User: What surface of this bacterial glyoxalase does the nanobody cover?

Target: MGQLHHGFNYIELPSTNNAAMKQFYGAAFGWTFEDWGPTYVAIHVAGVDGGFDQESDRKPSDQGSLVILYSDDLLASEASIRSAGAEVSMPAYDFPGGRRFHFKDPSGNELAVWSAKPVMEAEG

Starting nanobody: EVQLQASGGGLVQAGGSLRLSCAASRSISDFLFIGWYRQAPGKQRELVASIRRSGSTYYPDSVKGRFAISRDNAENTVYLQMNSLKPEDTAVYYCNTAYSVSRQFWGQGTQVTVSS

Structure prediction before any mutation:
């Protein structure tokens, strides 16, 4: 699969502790990693490639761009995040396309996870 | 594909110096990470110097103050200056590079032998 010209291609997250970041994202979502020296971690199994950069000039933030992950099972994903040691920063809520919740990673970056809503019949 | 060629190894007496070179087949200004590693017989490979695209460098305590990594972007070459060499620095030295959207690439090693 080649690169898409001007498409979204790579997500770099500032990190305060790459070991903690690998442990969290590995446990929560099954991501895998490759160390490039002591301060950079490459992410290879996340859909879009990425990295954790402990020497970034960017700071972890809950006020910047929101990276949103897709999930087939939002409740299972929320349980995995809590098991991996994070707290949900915004509980699951509805939007026109489905449901989502937000969490903070070990460095303080805010991300979200979403799922499509099941189709439900009107009328109880 | 990136090709890396390490050279400059040899035999040197303790207290001496060597300068290793690693020539790359493409521009090194694009590298996210460039490192020098060494491996002695029966030991695991260890990082002894690295430089980030930003210019930030790292050295483990075992070589800090004695080794210096640098780069020459015009010559697509990375250097490892090794001073105050000790017999325990004897190893095969490898250079390595990584791009932000690709995997790591390794050069063939160059032998450094430090006699007492």
């Amino acid at each position: 699969m080649g690169q898409l010209h001007h498409g979204f291609n790579y997500i770099e997250l500032p990190s305060t502790n790459n070991a903690a970041m690998k442990q969290f994202y590995g446990a929560a979502f099954g991501w895998t990693f490759e160390d490039w020296g002591p301060t950079y971690v490459a992410i290879h199994v996340a859909g879009v490639d990425g990295g954790f950069d402990q020497e970034s000039d960017r700071k972890p933030s809950d006020q910047g761009s929101l990276v949103i992950l897709y999930s087939d099972d939002l409740l299972a994903s929320e349980a995995s995040i809590r098991s991996a040691g994070a707290e949900v920063s915004m509980p699951a809520y509805d939007f026109p396309g489905g449901r989502r919740f937000h969490f903070k990673d070990p460095s303080g970056n805010e991300l979200a996870v979403w799922s499509a809503k099941p189709v439900m019949e009107a009328e109880g | 594909e990136v090709q890396l060629q390490a050279s400059g190894g040899g035999l040197v007496q303790a207290g001496g110096s060597l300068r290793l070179s690693c020539a790359a087949s493409r521009s090194i200004s694009d590298f996210l990470f460039i490192g020098w590693y060494r491996q002695a017989p029966g030991k695991q490979r260890e990082l002894v110097a690295s430089i980030r695209r930003s210019g930030s460098t790292y050295y483990p305590d075992s070589v800090k103050g004695r080794f210096a990594i640098s780069r020459d972007n015009a010559e697509n070459t990375v250097y490892l200056q090794m001073n105050s060499l000790k017999p325990e620095d004897t190893a095969v030295y490898y250079c390595n590079t990584a791009y932000s959207v690709s995997r790591q690439f390794w050069g063939q090693g160059t032998q450094v032998t430090v006699s007492s």

Expert: It covers a patch of strands and loops, where the target's aromatic Y10, W36 and Y40 lie among acidic residues. Numbering runs sequentially along each chain, not by an antibody scheme. All structures and binding outcomes here are computed rather than measured.

User: The binder's CDR3 residue S100 makes a backbone hydrogen bond to target Y10, and R103 grazes target W36. Say whether S100D with R103K hurts or helps binding.

Expert: It hurts, the predictions say, and no reliable pose emerges. Aspartate may be repelled by this acidic surface, though the two swaps can't be separated.

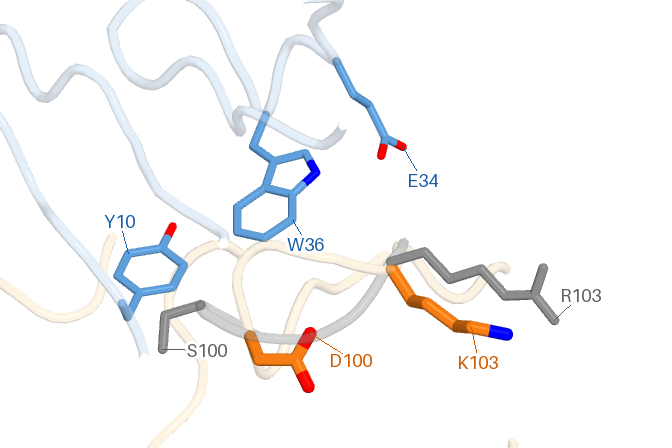
S100D and R103K overlaid on the earlier pose near target Y10, E34 and W36, with old side chains gray, new ones orange and target residues blue. Throughout, dashed lines are the polar contacts of just the one model drawn; the description keeps to bonds found in a majority of the models.

User: Does S100R alone, at that same contact with target Y10, reduce affinity?

Expert: No, predicted affinity rises sharply. Arginine gives up the backbone bond but forms salt bridges with target E12 and D53, while binder F33 gains contact with target P38. A long, positive side chain probably suits that acidic pair. This design becomes the baseline.

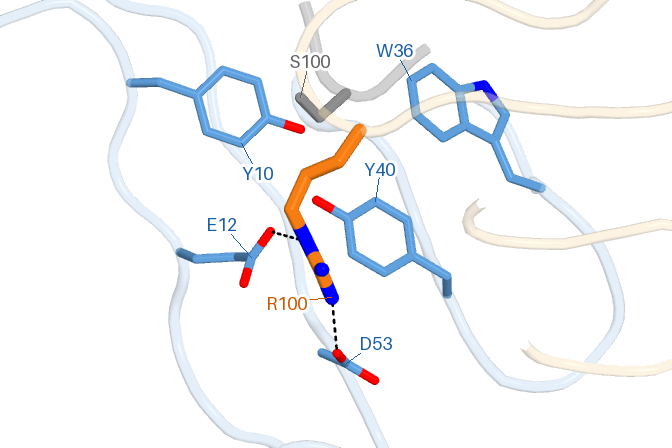
S100R with target Y10, E12 and D53.

User: In CDR2, Y58 rests against target P38. How would Y58K, plus R103N at the fringe of target W36, change the interaction?

Expert: They are predicted to strengthen it. K58 lies against target P38 and T39, while N103 skims target E34 and W36. The lysine's wider contact may help, but neither swap is tested alone. Both join the baseline.

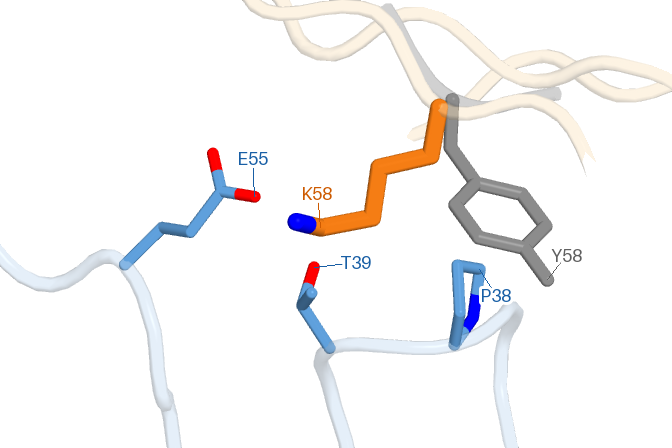
Y58K with target P38, T39 and E55.

User: Binder S56 hydrogen-bonds to target E55. Binder Q104 hydrogen-bonds to target E34 and the D35 backbone, and leans on W36. Do S56T and Q104L together hurt or help?

Expert: They hurt badly in the prediction, leaving no trustworthy pose. Threonine keeps a hydroxyl, whereas leucine cannot make glutamine's side-chain bonds, which may matter in this design.

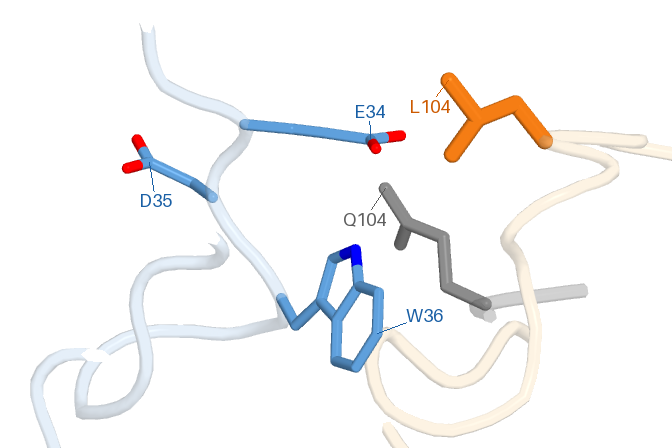
Q104L overlaid on the earlier pose beside target E34, D35 and W36.

User: In CDR1, L32 touches target W36 and Y40, F33 covers target W36, G37 and P38, and I34 has no lasting contact. Do L32V, F33N and I34T reduce affinity?

Expert: Yes, predicted affinity falls steeply, and the pose is uncertain. Shrinking three neighboring hydrophobic residues might loosen the loop, but no single swap can be blamed.

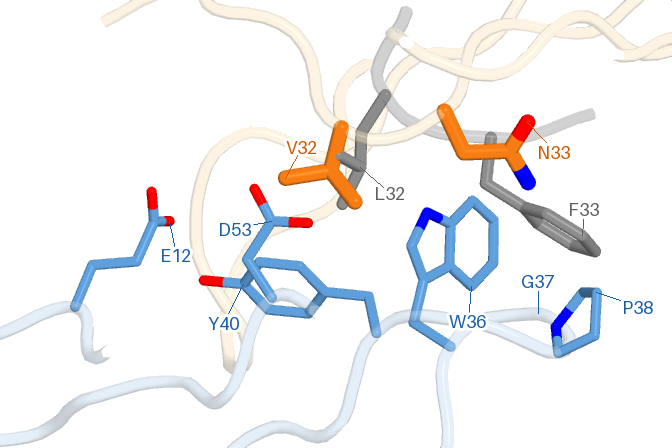
F33N and L32V near target W36, P38 and Y40.

User: How would L32I and F33Y, at those same contacts, change things alongside N103F at the edge of target E34 and W36?

Expert: They would greatly weaken modelled binding. I32 retains both partners, Y33 loses target P38, and F103 only brushes target W36. Binder K58 also loses target T39, and R100 its bridge to target D53, suggesting that the binder shifts.

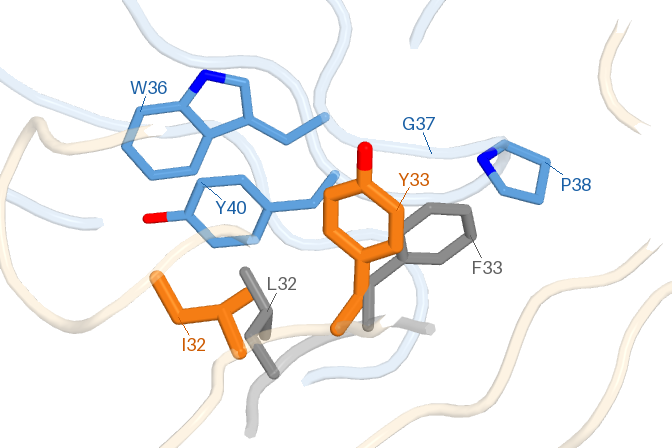
F33Y and L32I with target W36, P38 and Y40.

User: Binder Y99 hardly meets target W36, and R100 bridges target E12 and D53. Do Y99N and R100Y hurt or help?

Expert: They hurt predicted binding severely. N99 stays peripheral, Y100 settles against target Y40, and binder V101 loses target Y10. The missing salt bridges are the likeliest cause, since tyrosine is uncharged.

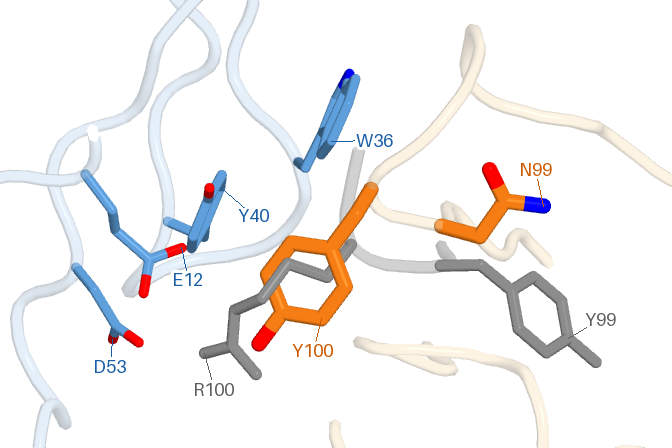
R100Y and Y99N near target E12, W36, Y40 and D53.

User: Does pairing F33Y, over target W36 through P38, with N103A, at the margin of target E34 and W36, reduce affinity?

Expert: No, predicted affinity seems steady, and the baseline stays. Y33 keeps phenylalanine's partners and A103 grazes target W36, although binder K58 loses target T39. The extra hydroxyl appears tolerable, so F33Y alone probably doesn't explain the earlier drop.

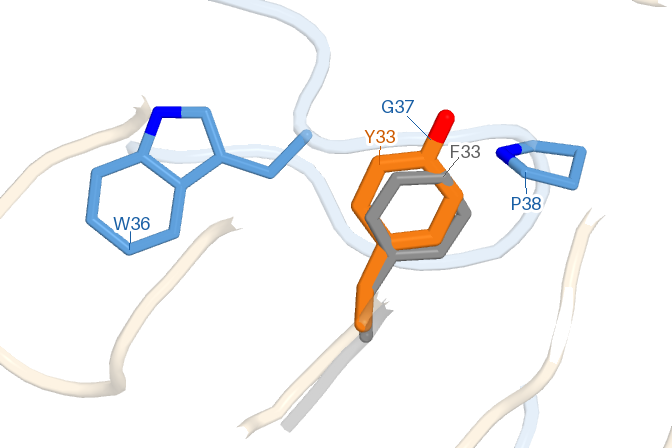
F33Y with target W36, G37 and P38.

User: How would Q104L by itself change the interaction, given glutamine's contacts with target E34, D35 and W36?

Expert: It would weaken predicted binding greatly, with no dependable pose. This baseline seems to rely on glutamine's hydrogen bonds, and the swap could account for the earlier loss with S56T.

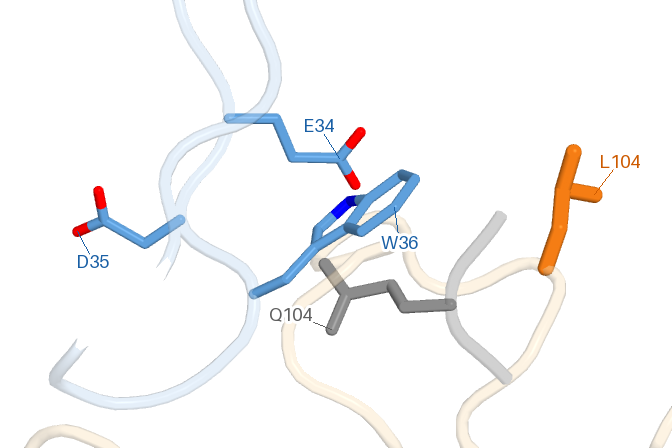
Q104L overlaid on the earlier pose near target E34, D35 and W36.

User: Binder L32 and F33 both meet target W36, and S50 just reaches target P38. Do L32I, F33N and S50T hurt or help?

Expert: They hurt substantially in the model, which finds no convincing pose. Losing the aromatic ring while adding two beta-branched residues may disturb the packing, but their effects remain entangled.

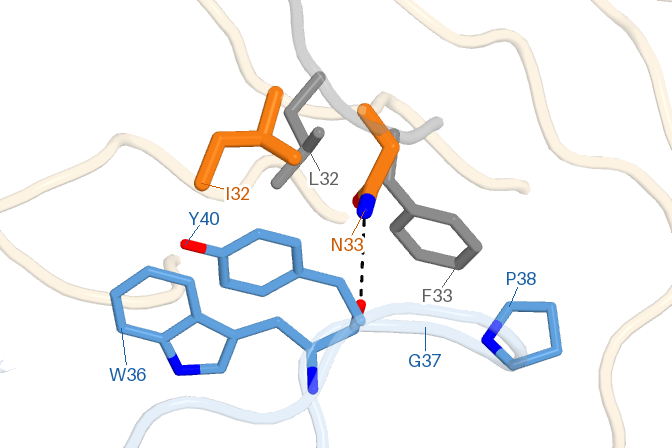
F33N and L32I near target W36, P38 and Y40.

User: Binder F33 covers target W36 through P38, R53 has no stable contact, and Q104 bonds to target E34 and D35. Does combining F33N, R53D and Q104L reduce affinity?

Expert: No, predicted affinity increases, and all three enter the baseline. N33 touches only target W36, L104 lies against target E34 and W36, and the binder's new D53 makes no lasting contact. Binder S54 gains a hydrogen bond to target E55.

Q104L is costly alone, and F33N has appeared only in weaker designs until now, so their effects evidently depend on context. A small repositioning is plausible, but the contacts don't fully explain the gain.

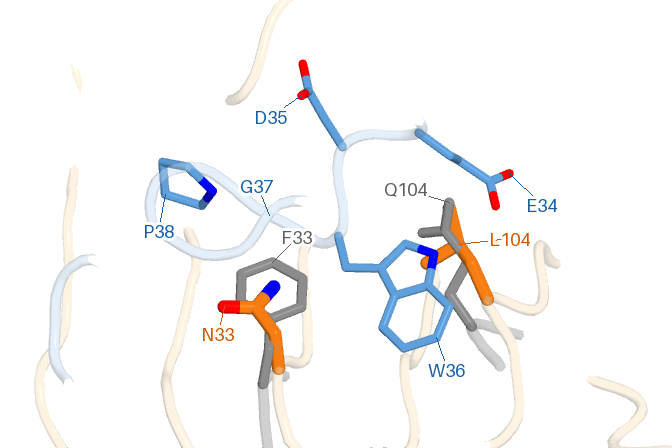
Q104L and F33N with target E34, W36 and P38.

User: Binder R52 hydrogen-bonds to target T39, bridges target D53 and touches E55. How would R52S change the interaction, with N103M at the rim of target E34 and W36?

Expert: The pair would markedly weaken predicted binding, and no clear pose remains. Serine lacks arginine's reach and charge, making R52S the likelier cause, though N103M may contribute.

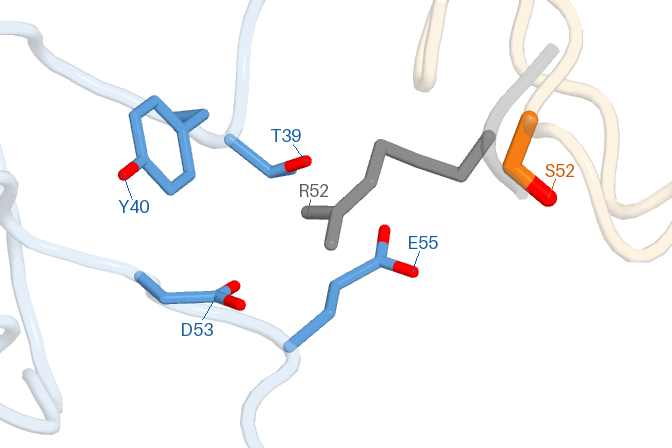
R52S overlaid on the earlier pose near target T39, D53 and E55.

User: Binder S54 bonds to target E55, R100 bridges target E12 and D53, and S102 skims target W36. Do S54A, R100H and S102N hurt or help?

Expert: They hurt heavily, by the predictions. A54 loses its contact, H100 manages only a hydrogen bond to target E12, and binder K58 loses target T39. N102 bonds to target D49, apparently without compensating. Histidine, shorter and mostly neutral, is probably a poor substitute for arginine.

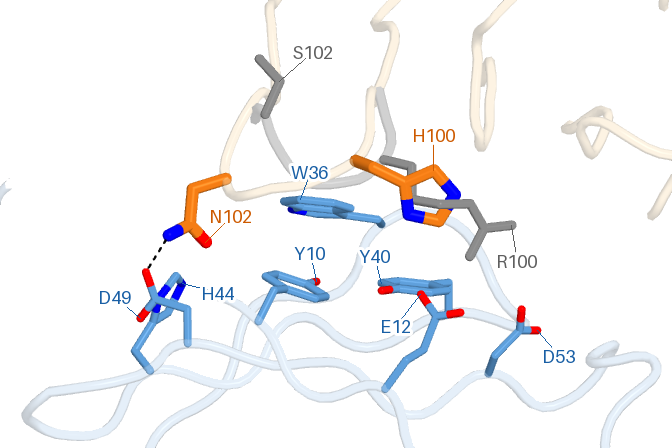
R100H and S102N near target E12, D49 and D53.

User: Binder S50 now rests on target P38, V101 on target Y10, and L104 on target E34 and W36. Do S50G, V101E and L104I reduce affinity?

Expert: Yes, computed affinity drops considerably, with no credible pose. Glutamate replaces a hydrophobic contact with negative charge near an acidic surface, a plausible problem, although the other swaps also alter packing.

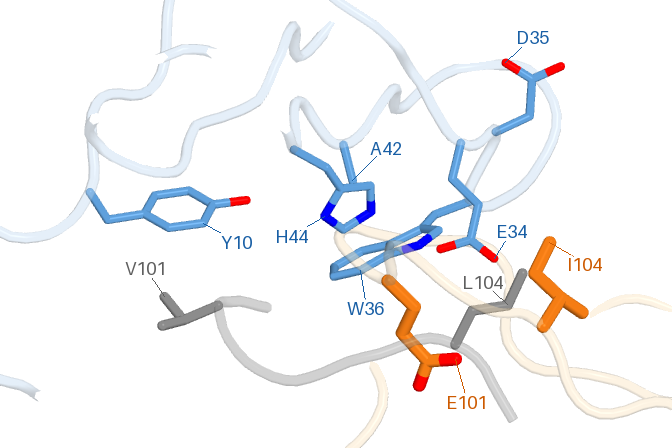
L104I and V101E overlaid on the earlier pose near target Y10, E34 and W36.

User: Binder S56 now only brushes target E55, as S102 does target W36. How would S56V and S102G change the interaction?

Expert: They are expected to weaken it. V56 presses against target E55, and G102 remains marginal. A nonpolar group beside a carboxylate may be unfavorable, or glycine may make CDR3 too flexible.

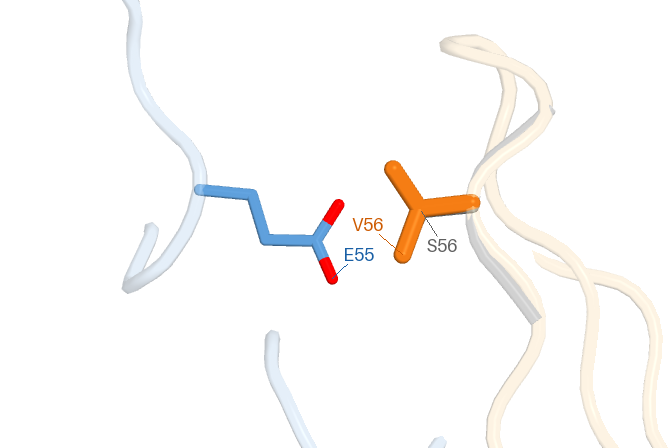
S56V beside target E55.

User: Does the reversion R100S, at the salt bridges to target E12 and D53, hurt or help?

Expert: It hurts predicted binding greatly, and the pose becomes unreliable. This isolated swap supports the inference that arginine's charge and reach still anchor the interface.

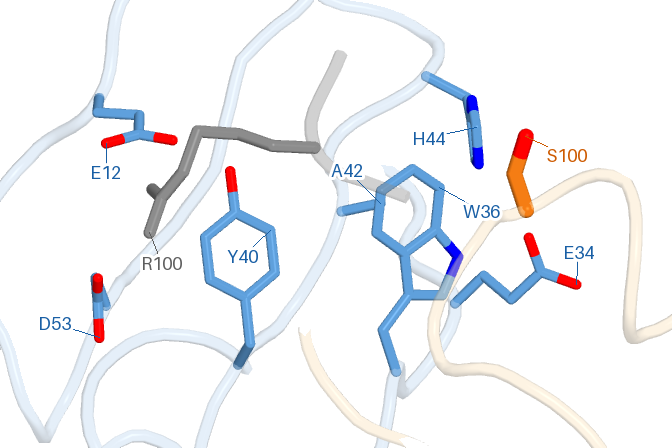
R100S overlaid on the earlier pose near target E12, Y40 and D53.

User: Which design is best overall, and what does this target want?

Expert: The best carries F33N, R53D, Y58K, S100R, R103N and Q104L. Its modelled interface is confident, and its predicted binding far exceeds the starting design's.

Final nanobody: EVQLQASGGGLVQAGGSLRLSCAASRSISDFLNIGWYRQAPGKQRELVASIRDSGSTKYPDSVKGRFAISRDNAENTVYLQMNSLKPEDTAVYYCNTAYRVSNLFWGQGTQVTVSS

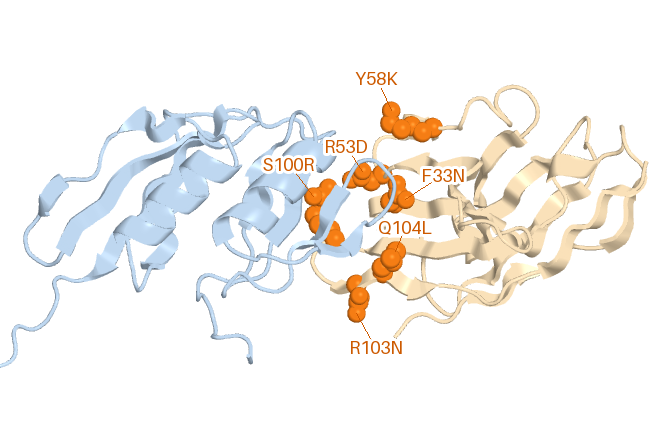
The final complex, with the target pale blue, the binder pale orange and changed side chains as orange spheres.

The predictions favor long, positive side chains facing the target's acids. The clearest case is binder R100, bridging target E12 and D53. Binder R52 also bridges target D53, and S54 offers target E55 a small hydrogen-bond donor, though neither is tested alone.

They also favor keeping the hydrophobic contacts: binder L32, A98 and L104 around target W36, V101 on target Y10, and framework L47 on target P38. Binder K58 adds a long side chain across target P38 and T39.

They argue against shortening or neutralizing either anchoring arginine and, less firmly, against acids at binder positions 100 and 101 or valine at 56. Binder N33 and L104 are favored only together with R53D, so avoid carrying either into another design on its own.